The target is a flavodoxin domain-containing protein from Hyphomicrobiales, possibly a single domain of it.

Target sequence: MNILVIFATTEGHTAKIAKFVVAELKELGHTASSQDADAYLGGQDPADFDAVILAGSVHANRHQEMLGAFIAAHRKTIDAKKSLLLSVSLSAAFEKTLAEAEGYVKDFCEELDWRPDDYLLVSGAIKHDSYGYYEEMILQDQVLPGRPVQEPDQDQELTNWEALKKSIADFAGKAG

Starting minibinder: NRRARLNNIAMLYIAIQILLLVRAYVWDGLPYEEFMAIYEAFMARYKDPELRRRGEKVLEKALEEERRRYRRRNR

Co-folded model of the target and the binder:
Amino acid sequence: MNILVIFATTEGHTAKIAKFVVAELKELGHTASSQDADAYLGGQDPADFDAVILAGSVHANRHQEMLGAFIAAHRKTIDAKKSLLLSVSLSAAFEKTLAEAEGYVKDFCEELDWRPDDYLLVSGAIKHDSYGYYEEMILQDQVLPGRPVQEPDQDQELTNWEALKKSIADFAGKAG
Amino acid sequence: NRRARLNNIAMLYIAIQILLLVRAYVWDGLPYEEFMAIYEAFMARYKDPELRRRGEKVLEKALEEERRRYRRRNR
């Protein structure tokens, strides 16, 4: 298959996930490329691809707005293609918060009146360089309870790359 | 209504791209004929006539505003 990965990121981690997905698809024998949802003049056209993977980070309980805008603008084309949503959030990393991660996907799809063929909850990263003092306090108080103590200003990657690799292989093989 | 709301979300994406293209034309010296060819190629992606019509309105307003800003800065 020829696969387009559209990503929308707040802190850069979703772009890293998109690059990993492209590399895995190529290793599986597909052609693939990634681009930011706000690429100049729309970048590559989804109409030229067999399948679309849409990856968005969640911040303040909402997926990155430009991903939604991209989907809404290209809606008829995306509906005619096989599609996978990668919902990237900190809530996806913990059993206690999985219901919240599911809720973000539900809210996103309801807002757009759109449903991907499938979706994955992907755990994100903690990017301390991107946070102010207030965000750090919320992060330590509300998100990290029960985790091992880490240095407060070190980034922490929570993404399960092996699980993502398997899920991408399943999508590409069964979609294919 | 739902269709109008969804078109507003789509226009968020489309309008940003039109504005960036208009800025390239007005500020960065993109020739008019290339600018219009790029605009038409970009808008050809969108089959909904409402999005195309609204794109034309965005184009007109962006040209008017960016030309006004260009004249102010260069006087």

Every structure and binding outcome here is predicted by computation, not measured.

Q: In which direction does swapping the binder's Leu21 to Ile push predicted binding?

A: Upward, and this design becomes the incumbent, the best so far and the base for the next swap. Both side chains, in the binder's first helix, rest against the target's Leu41. With Ile, the binder's Gln17 and Phe42 shift from that leucine to the target's Gly42, where Gln17 gains a backbone hydrogen bond. Branching closer to the helix may seat this target loop better.

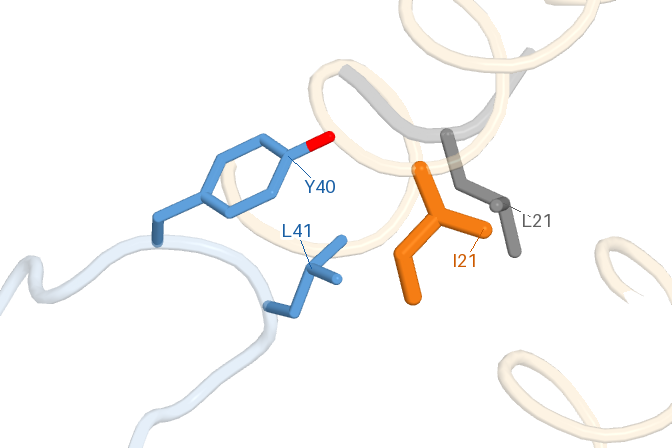
Leu21 to Ile beside the target's Tyr40 and Leu41, with the old side chain gray, the new one orange and target residues blue. Only one of the repeated predictions is pictured each time, with dashes for its possible hydrogen bonds; some don't hold up in repeat predictions, and the text doesn't count them.

Q: Characterise the predicted binding outcome of Leu6 to Lys.

A: Severely impaired binding, so the incumbent stays. Leu6, early in the first helix, lies against the target's Leu112, while the Lys design has no reliable placement. A charged side chain is probably a poor partner for this hydrophobic spot.

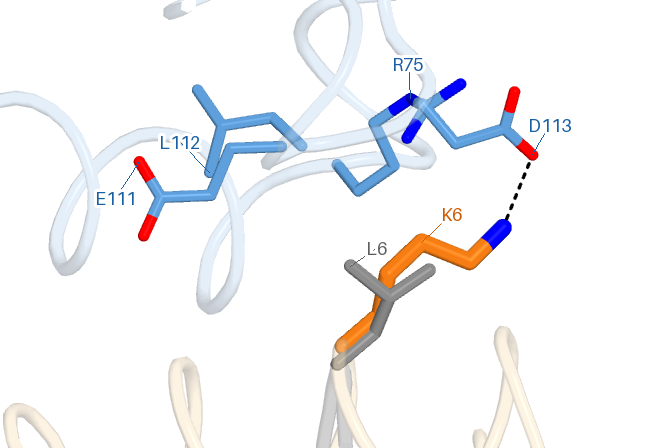
Leu6 to Lys near the target's Glu111, Leu112 and Asp113.

Q: True or false: Arg45 to Gln would boost the binder's predicted affinity for the target.

A: False; it stays about level, and Arg is kept. From the second helix, Arg45 forms a salt bridge with the target's Asp45 and hydrogen bonds to its His74 and the backbone of Gly42 and Gly43. Gln still touches Asp45 and bonds to His74 but gives up the rest, and the binder's Gln17 loses its bond to the target's Gly42. The contacts do not explain why these losses cost so little.

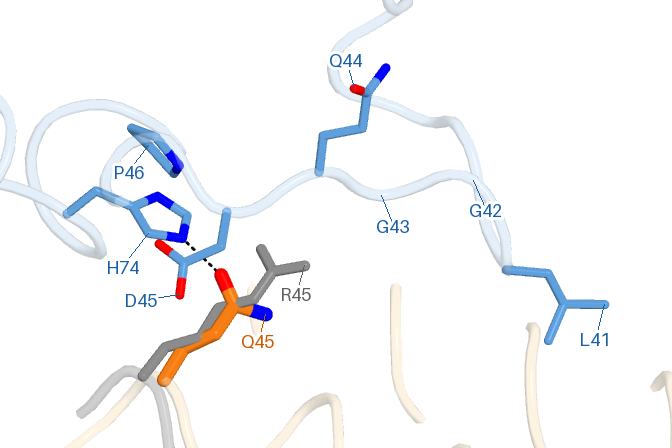
Arg45 to Gln beside the target's Gly42, Gly43, Asp45 and His74.

Q: If we swap Ile9 to Pro, does the modelled binder hold onto the target any differently?

A: Yes, it loses hold badly, and the swap is dropped. Ile9 spans the target's Ala72 and Leu112, but with Pro the model cannot settle on a bound arrangement. Proline offers less hydrophobic reach and lacks the backbone NH a helix needs, so both the contact and the first helix may suffer.

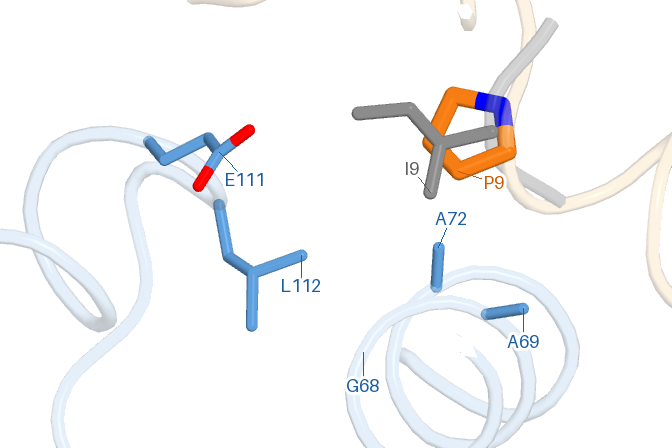
Ile9 to Pro near the target's Ala69, Ala72 and Leu112.

Q: Briefly: Ile21 to Val and predicted binding?

A: Impairs it, so Ile stays. Val still meets the target's Leu41, but the binder's Gln17 and Phe42 slip back from the target's Gly42 to Leu41, as in the starting design. Val shares Ile's branching but is one carbon smaller, which suggests that length matters along with shape.

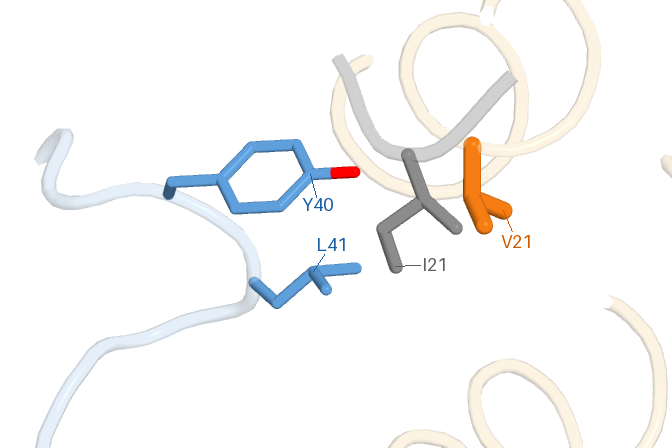
Ile21 to Val beside the target's Tyr40 and Leu41.

Q: In which direction does Ala24 to Glu push modelled binding?

A: Downward; the incumbent stands. Ala24, in the first helix, only grazes the target's Tyr40, whereas Glu hydrogen bonds to it. Other contacts appear too, including a bond from the binder's Tyr13 to the target's Ala37 backbone. However, the binder's Leu12, Ile16 and Gln17 lose links to the target's Ala69, Met66 and Gly42, respectively. The new bonds seem to come at the price of a poorer fit along the helix.

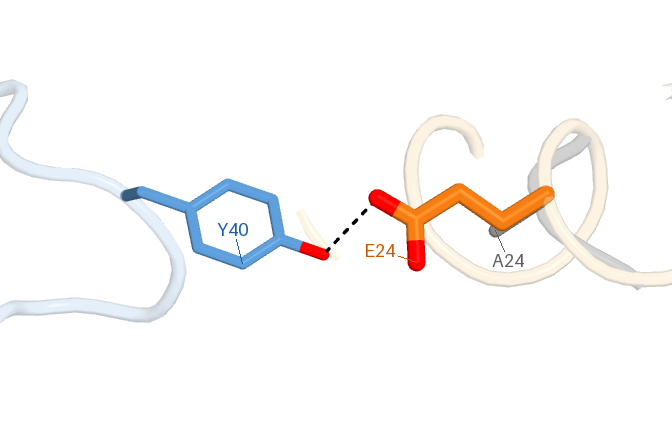
Ala24 to Glu beside the target's Tyr40, with the old binder laid onto the new pose.

Q: Characterise the computed binding outcome of Tyr13 to Met.

A: Greatly impaired binding, and Tyr is retained. Midway along the first helix, Tyr13 nestles among the target's Met66, Ala69, Phe70, Ala73 and His74 and hydrogen bonds to its Gly42 backbone. The Met design finds no dependable pose. A flexible chain with neither ring nor hydroxyl probably cannot replace this anchor.

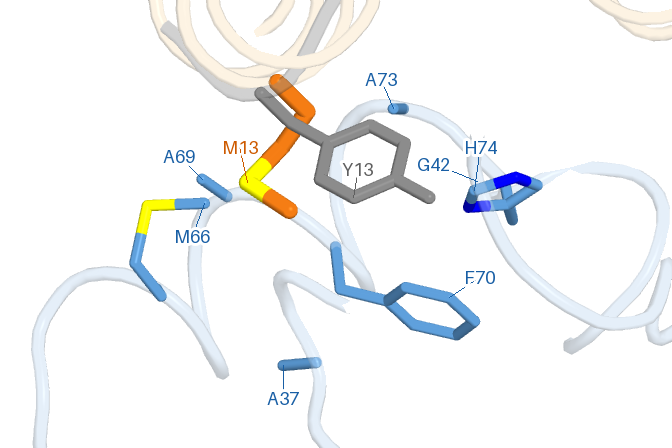
Tyr13 to Met among the target's Gly42, Met66, Ala69, Phe70, Ala73 and His74, with the variant laid onto the earlier design's pose.

Q: True or false: Ile9 to Ala together with Ile21 to Leu would boost predicted affinity.

A: False; it goes down, and neither swap is kept. The binder's Ile9 touches the target's Ala72 and Leu112, and its Ile21 touches the target's Leu41; the new design's placement is uncertain. Ala removes hydrophobic bulk and Leu undoes the earlier gain, but this design cannot divide the blame between them.

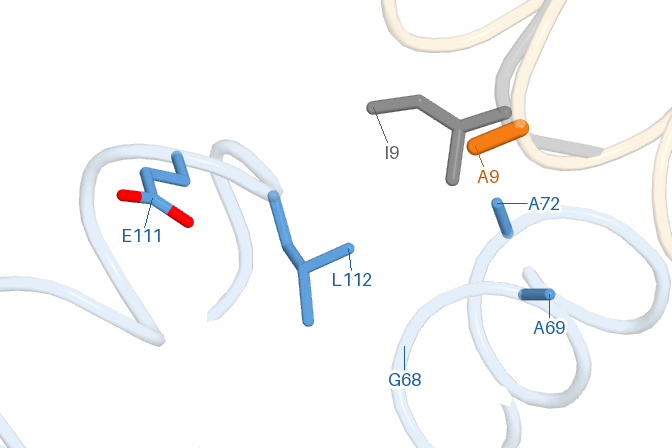
Ile9 to Ala, one of the two swaps, near the target's Ala69, Ala72 and Leu112.

Q: If we swap Arg2 to Tyr, is the binder expected to hold on any differently?

A: Yes, far more weakly, so Arg remains. At the start of the first helix, Arg2 makes a salt bridge with the target's Asp113. The Tyr design yields no trustworthy pose. A neutral ring cannot supply that charge pairing, which may help pin down this end of the helix.

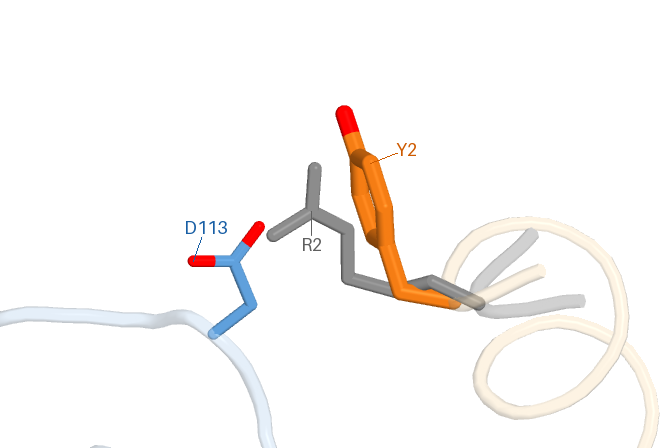
Arg2 to Tyr near the target's Asp113.

Q: Briefly: Arg2 to Val and modelled binding?

A: Impairs it, though less than Tyr does, and the incumbent is unchanged. Short, uncharged Val only brushes the target's Asp113, and the salt bridge is gone. Both replacements point to the value of a positive charge here; Tyr's bulk may add a further penalty.

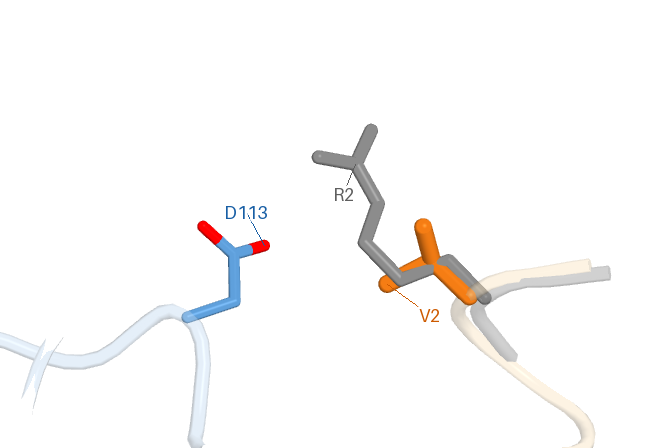
Arg2 to Val near the target's Asp113.

Q: In which direction does Gln17 to Ala push computed binding?

A: Sharply downward, so Gln stays. Gln17 reaches from the first helix to hydrogen bond with the backbone of the target's Leu41 and Gly42. With Ala, no convincing complex emerges. An exposed loop backbone offers polar partners that a methyl group cannot use, which likely explains the loss.

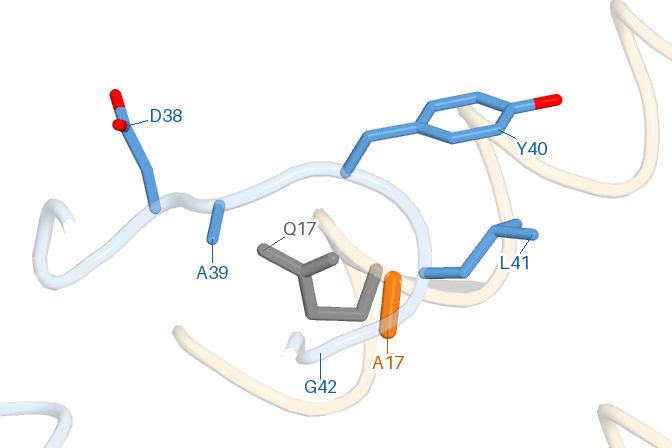
Gln17 to Ala near the target's loop from Asp38 to Gly42, with the variant laid onto the earlier design's pose.

Q: Characterise the predicted binding outcome of Leu20 to Gly.

A: Greatly improved binding, giving a new incumbent. Leu20, in the first helix, only skims the target's Asp38 and Tyr40, and Gly scarcely meets its Leu41. Meanwhile the binder's Gln17 gains a hydrogen bond to the target's Asp38, and Arg45 stops pressing against the target's Gly42. Glycine usually destabilises helices, but removing an underused side chain may give the target loop room to fit.

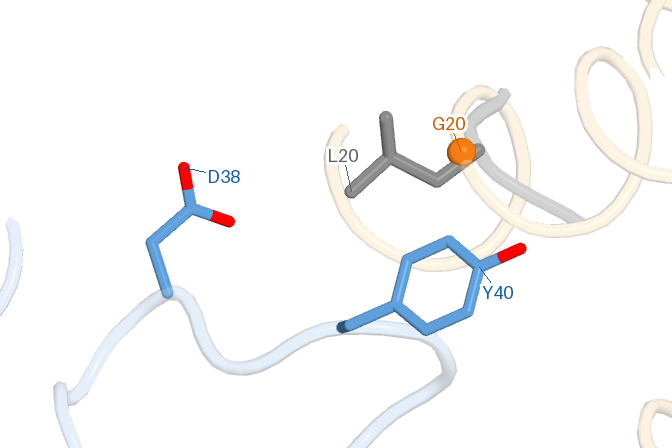
Leu20 to Gly beside the target's Asp38 and Tyr40.

Q: True or false: Leu12 to Ile together with Ile16 to His would boost modelled affinity.

A: True, it goes up, and both swaps enter the incumbent. In the first helix, Ile12 keeps Leu's contacts with the target's Glu65 and Ala69. His16 keeps Ile's contact with the target's Met66 and also reaches its Asp38. A polar ring plausibly suits this border between a hydrophobic residue and an acid, but the swaps come together, so neither earns the credit alone.

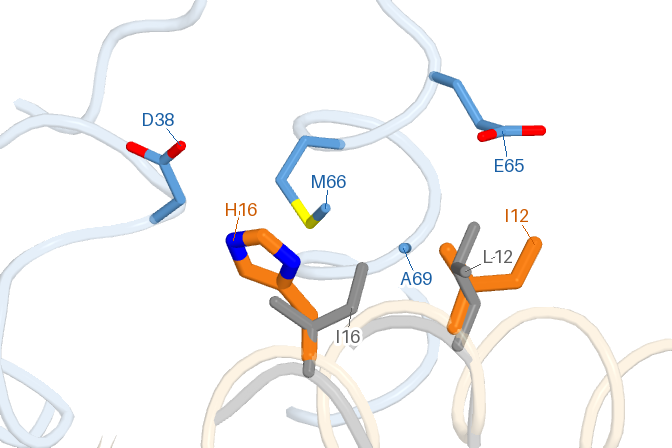
Leu12 to Ile and Ile16 to His near the target's Asp38, Glu65, Met66 and Ala69.

Q: If we swap Lys47 to Leu, does the binder's predicted hold change?

A: Not really; it is much as before, and Lys stays. Neither side chain makes lasting contact with the target from this binder loop, which probably explains why losing the charge matters little.

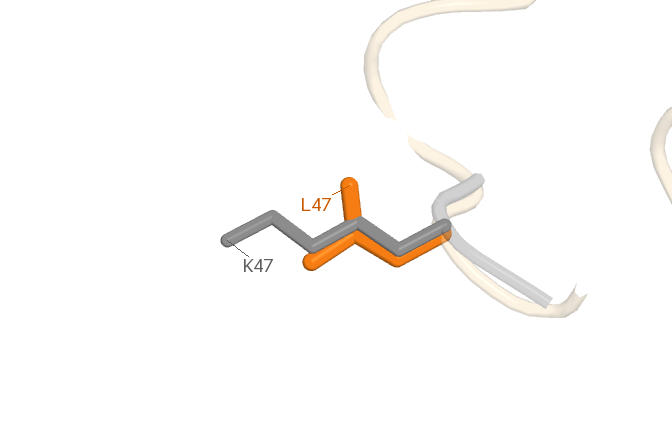
Lys47 to Leu, with no target residue close enough to draw.

Q: Briefly: Asn1 to Ser and computed binding?

A: No appreciable effect, so the incumbent carries on. One small polar residue replaces another at the binder's tip, and neither engages the target consistently.

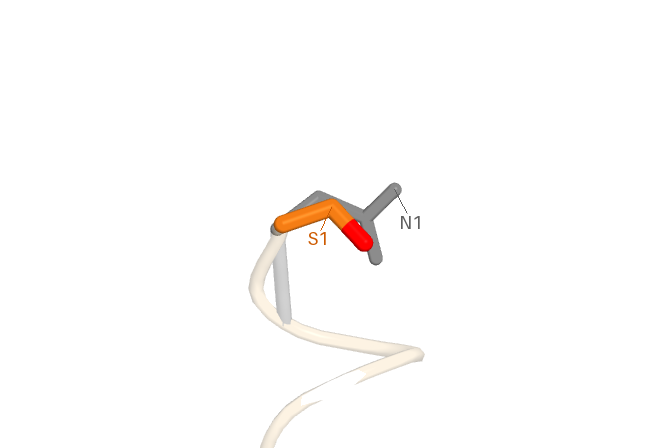
Asn1 to Ser, with no target residue close enough to draw.

Q: In which direction does Ile21 to Leu, on its own, push the incumbent's predicted binding?

A: Downward, and Ile is kept. Ile sits against the target's Leu41, while Leu merely grazes it and Tyr40. The binder's Ile38 also loses that target leucine, and its Gln17 and Phe42 lose links to the target's Gly42. New contacts from binder residues 12, 16 and 17 apparently do not compensate. As in the first design, Ile's shape seems to seat the loop better.

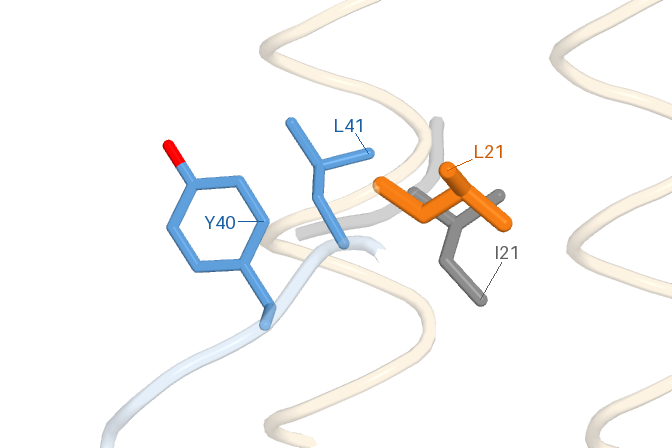
Ile21 to Leu beside the target's Tyr40 and Leu41.

Q: Characterise the modelled binding outcome of His16 to Leu.

A: Heavily impaired binding, so His remains. His16 lies against the target's Asp38 and Met66, whereas the Leu design cannot be placed with confidence. Leu may suit the methionine but offers the acid no polar partner. That is probably not the whole story, since earlier incumbents manage with Ile here, so shape may also count.

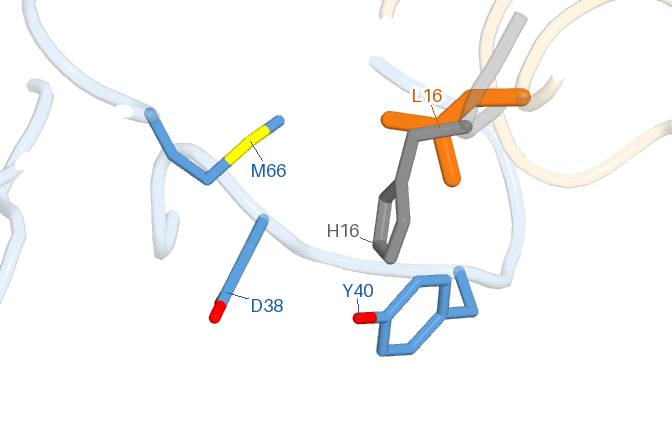
His16 to Leu near the target's Asp38, Tyr40 and Met66.

Q: True or false: Gln17 to Tyr would boost computed affinity.

A: False; it goes down, and the incumbent stands. Gln17 now hydrogen bonds to the backbone of the target's Ala39 and Gly42, while Tyr leans on the target's Tyr40 and bonds to its backbone. The binder's His16 and Ile21 gain contacts with the target's Asp38 and Tyr40, but Ile21, Ile38 and Phe42 lose theirs with the target's Leu41 or Gly42. The bulky ring appears to pull the loop out of register with both binder helices.

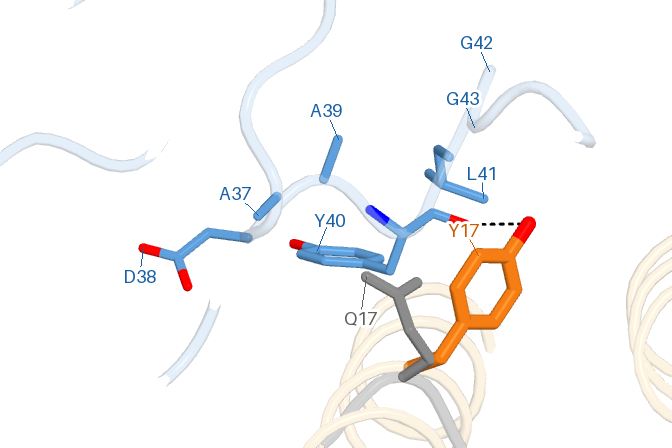
Gln17 to Tyr beside the target's loop from Ala37 to Gly43.

The best design overall carries Leu12 to Ile, Ile16 to His, Leu20 to Gly and Leu21 to Ile. It is predicted to bind far better than the start, with a confidently modelled interface.

Final sequence: NRRARLNNIAMIYIAHQILGIVRAYVWDGLPYEEFMAIYEAFMARYKDPELRRRGEKVLEKALEEERRRYRRRNR

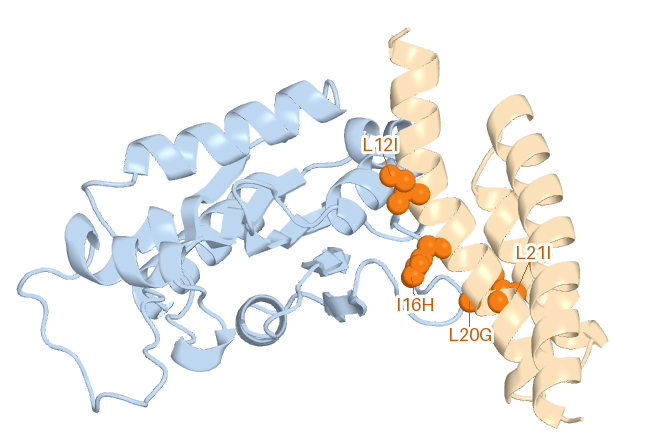
The final complex, with the target pale blue, the binder pale orange and the side chains that differ from the start as orange spheres.

Against this target, the predictions favor a helix anchored by Tyr13, whose ring sits among the target's Met66, Ala69, Phe70, Ala73 and His74. Toward the helix's start, they favor hydrophobic Leu6 and Ile9 against the target's Leu112 and Ala72, and a positive Arg2 facing its Asp113.

Along the target's loop from Asp38 to Gly42, they favor a precise fit from the binder: His16 between the target's Asp38 and Met66, a slender Gln17 bonding to the backbone, Gly rather than Leu at 20, and Ile21 against the target's Leu41. Binder positions 1, 45 and 47 tolerate the swaps tried.

The predictions argue against charge at binder position 6, proline at 9, and giving up Arg2, Tyr13, His16 or Gln17. They also warn against new contacts with the target's Tyr40, as from Glu24 or Tyr17, when these cost contacts elsewhere.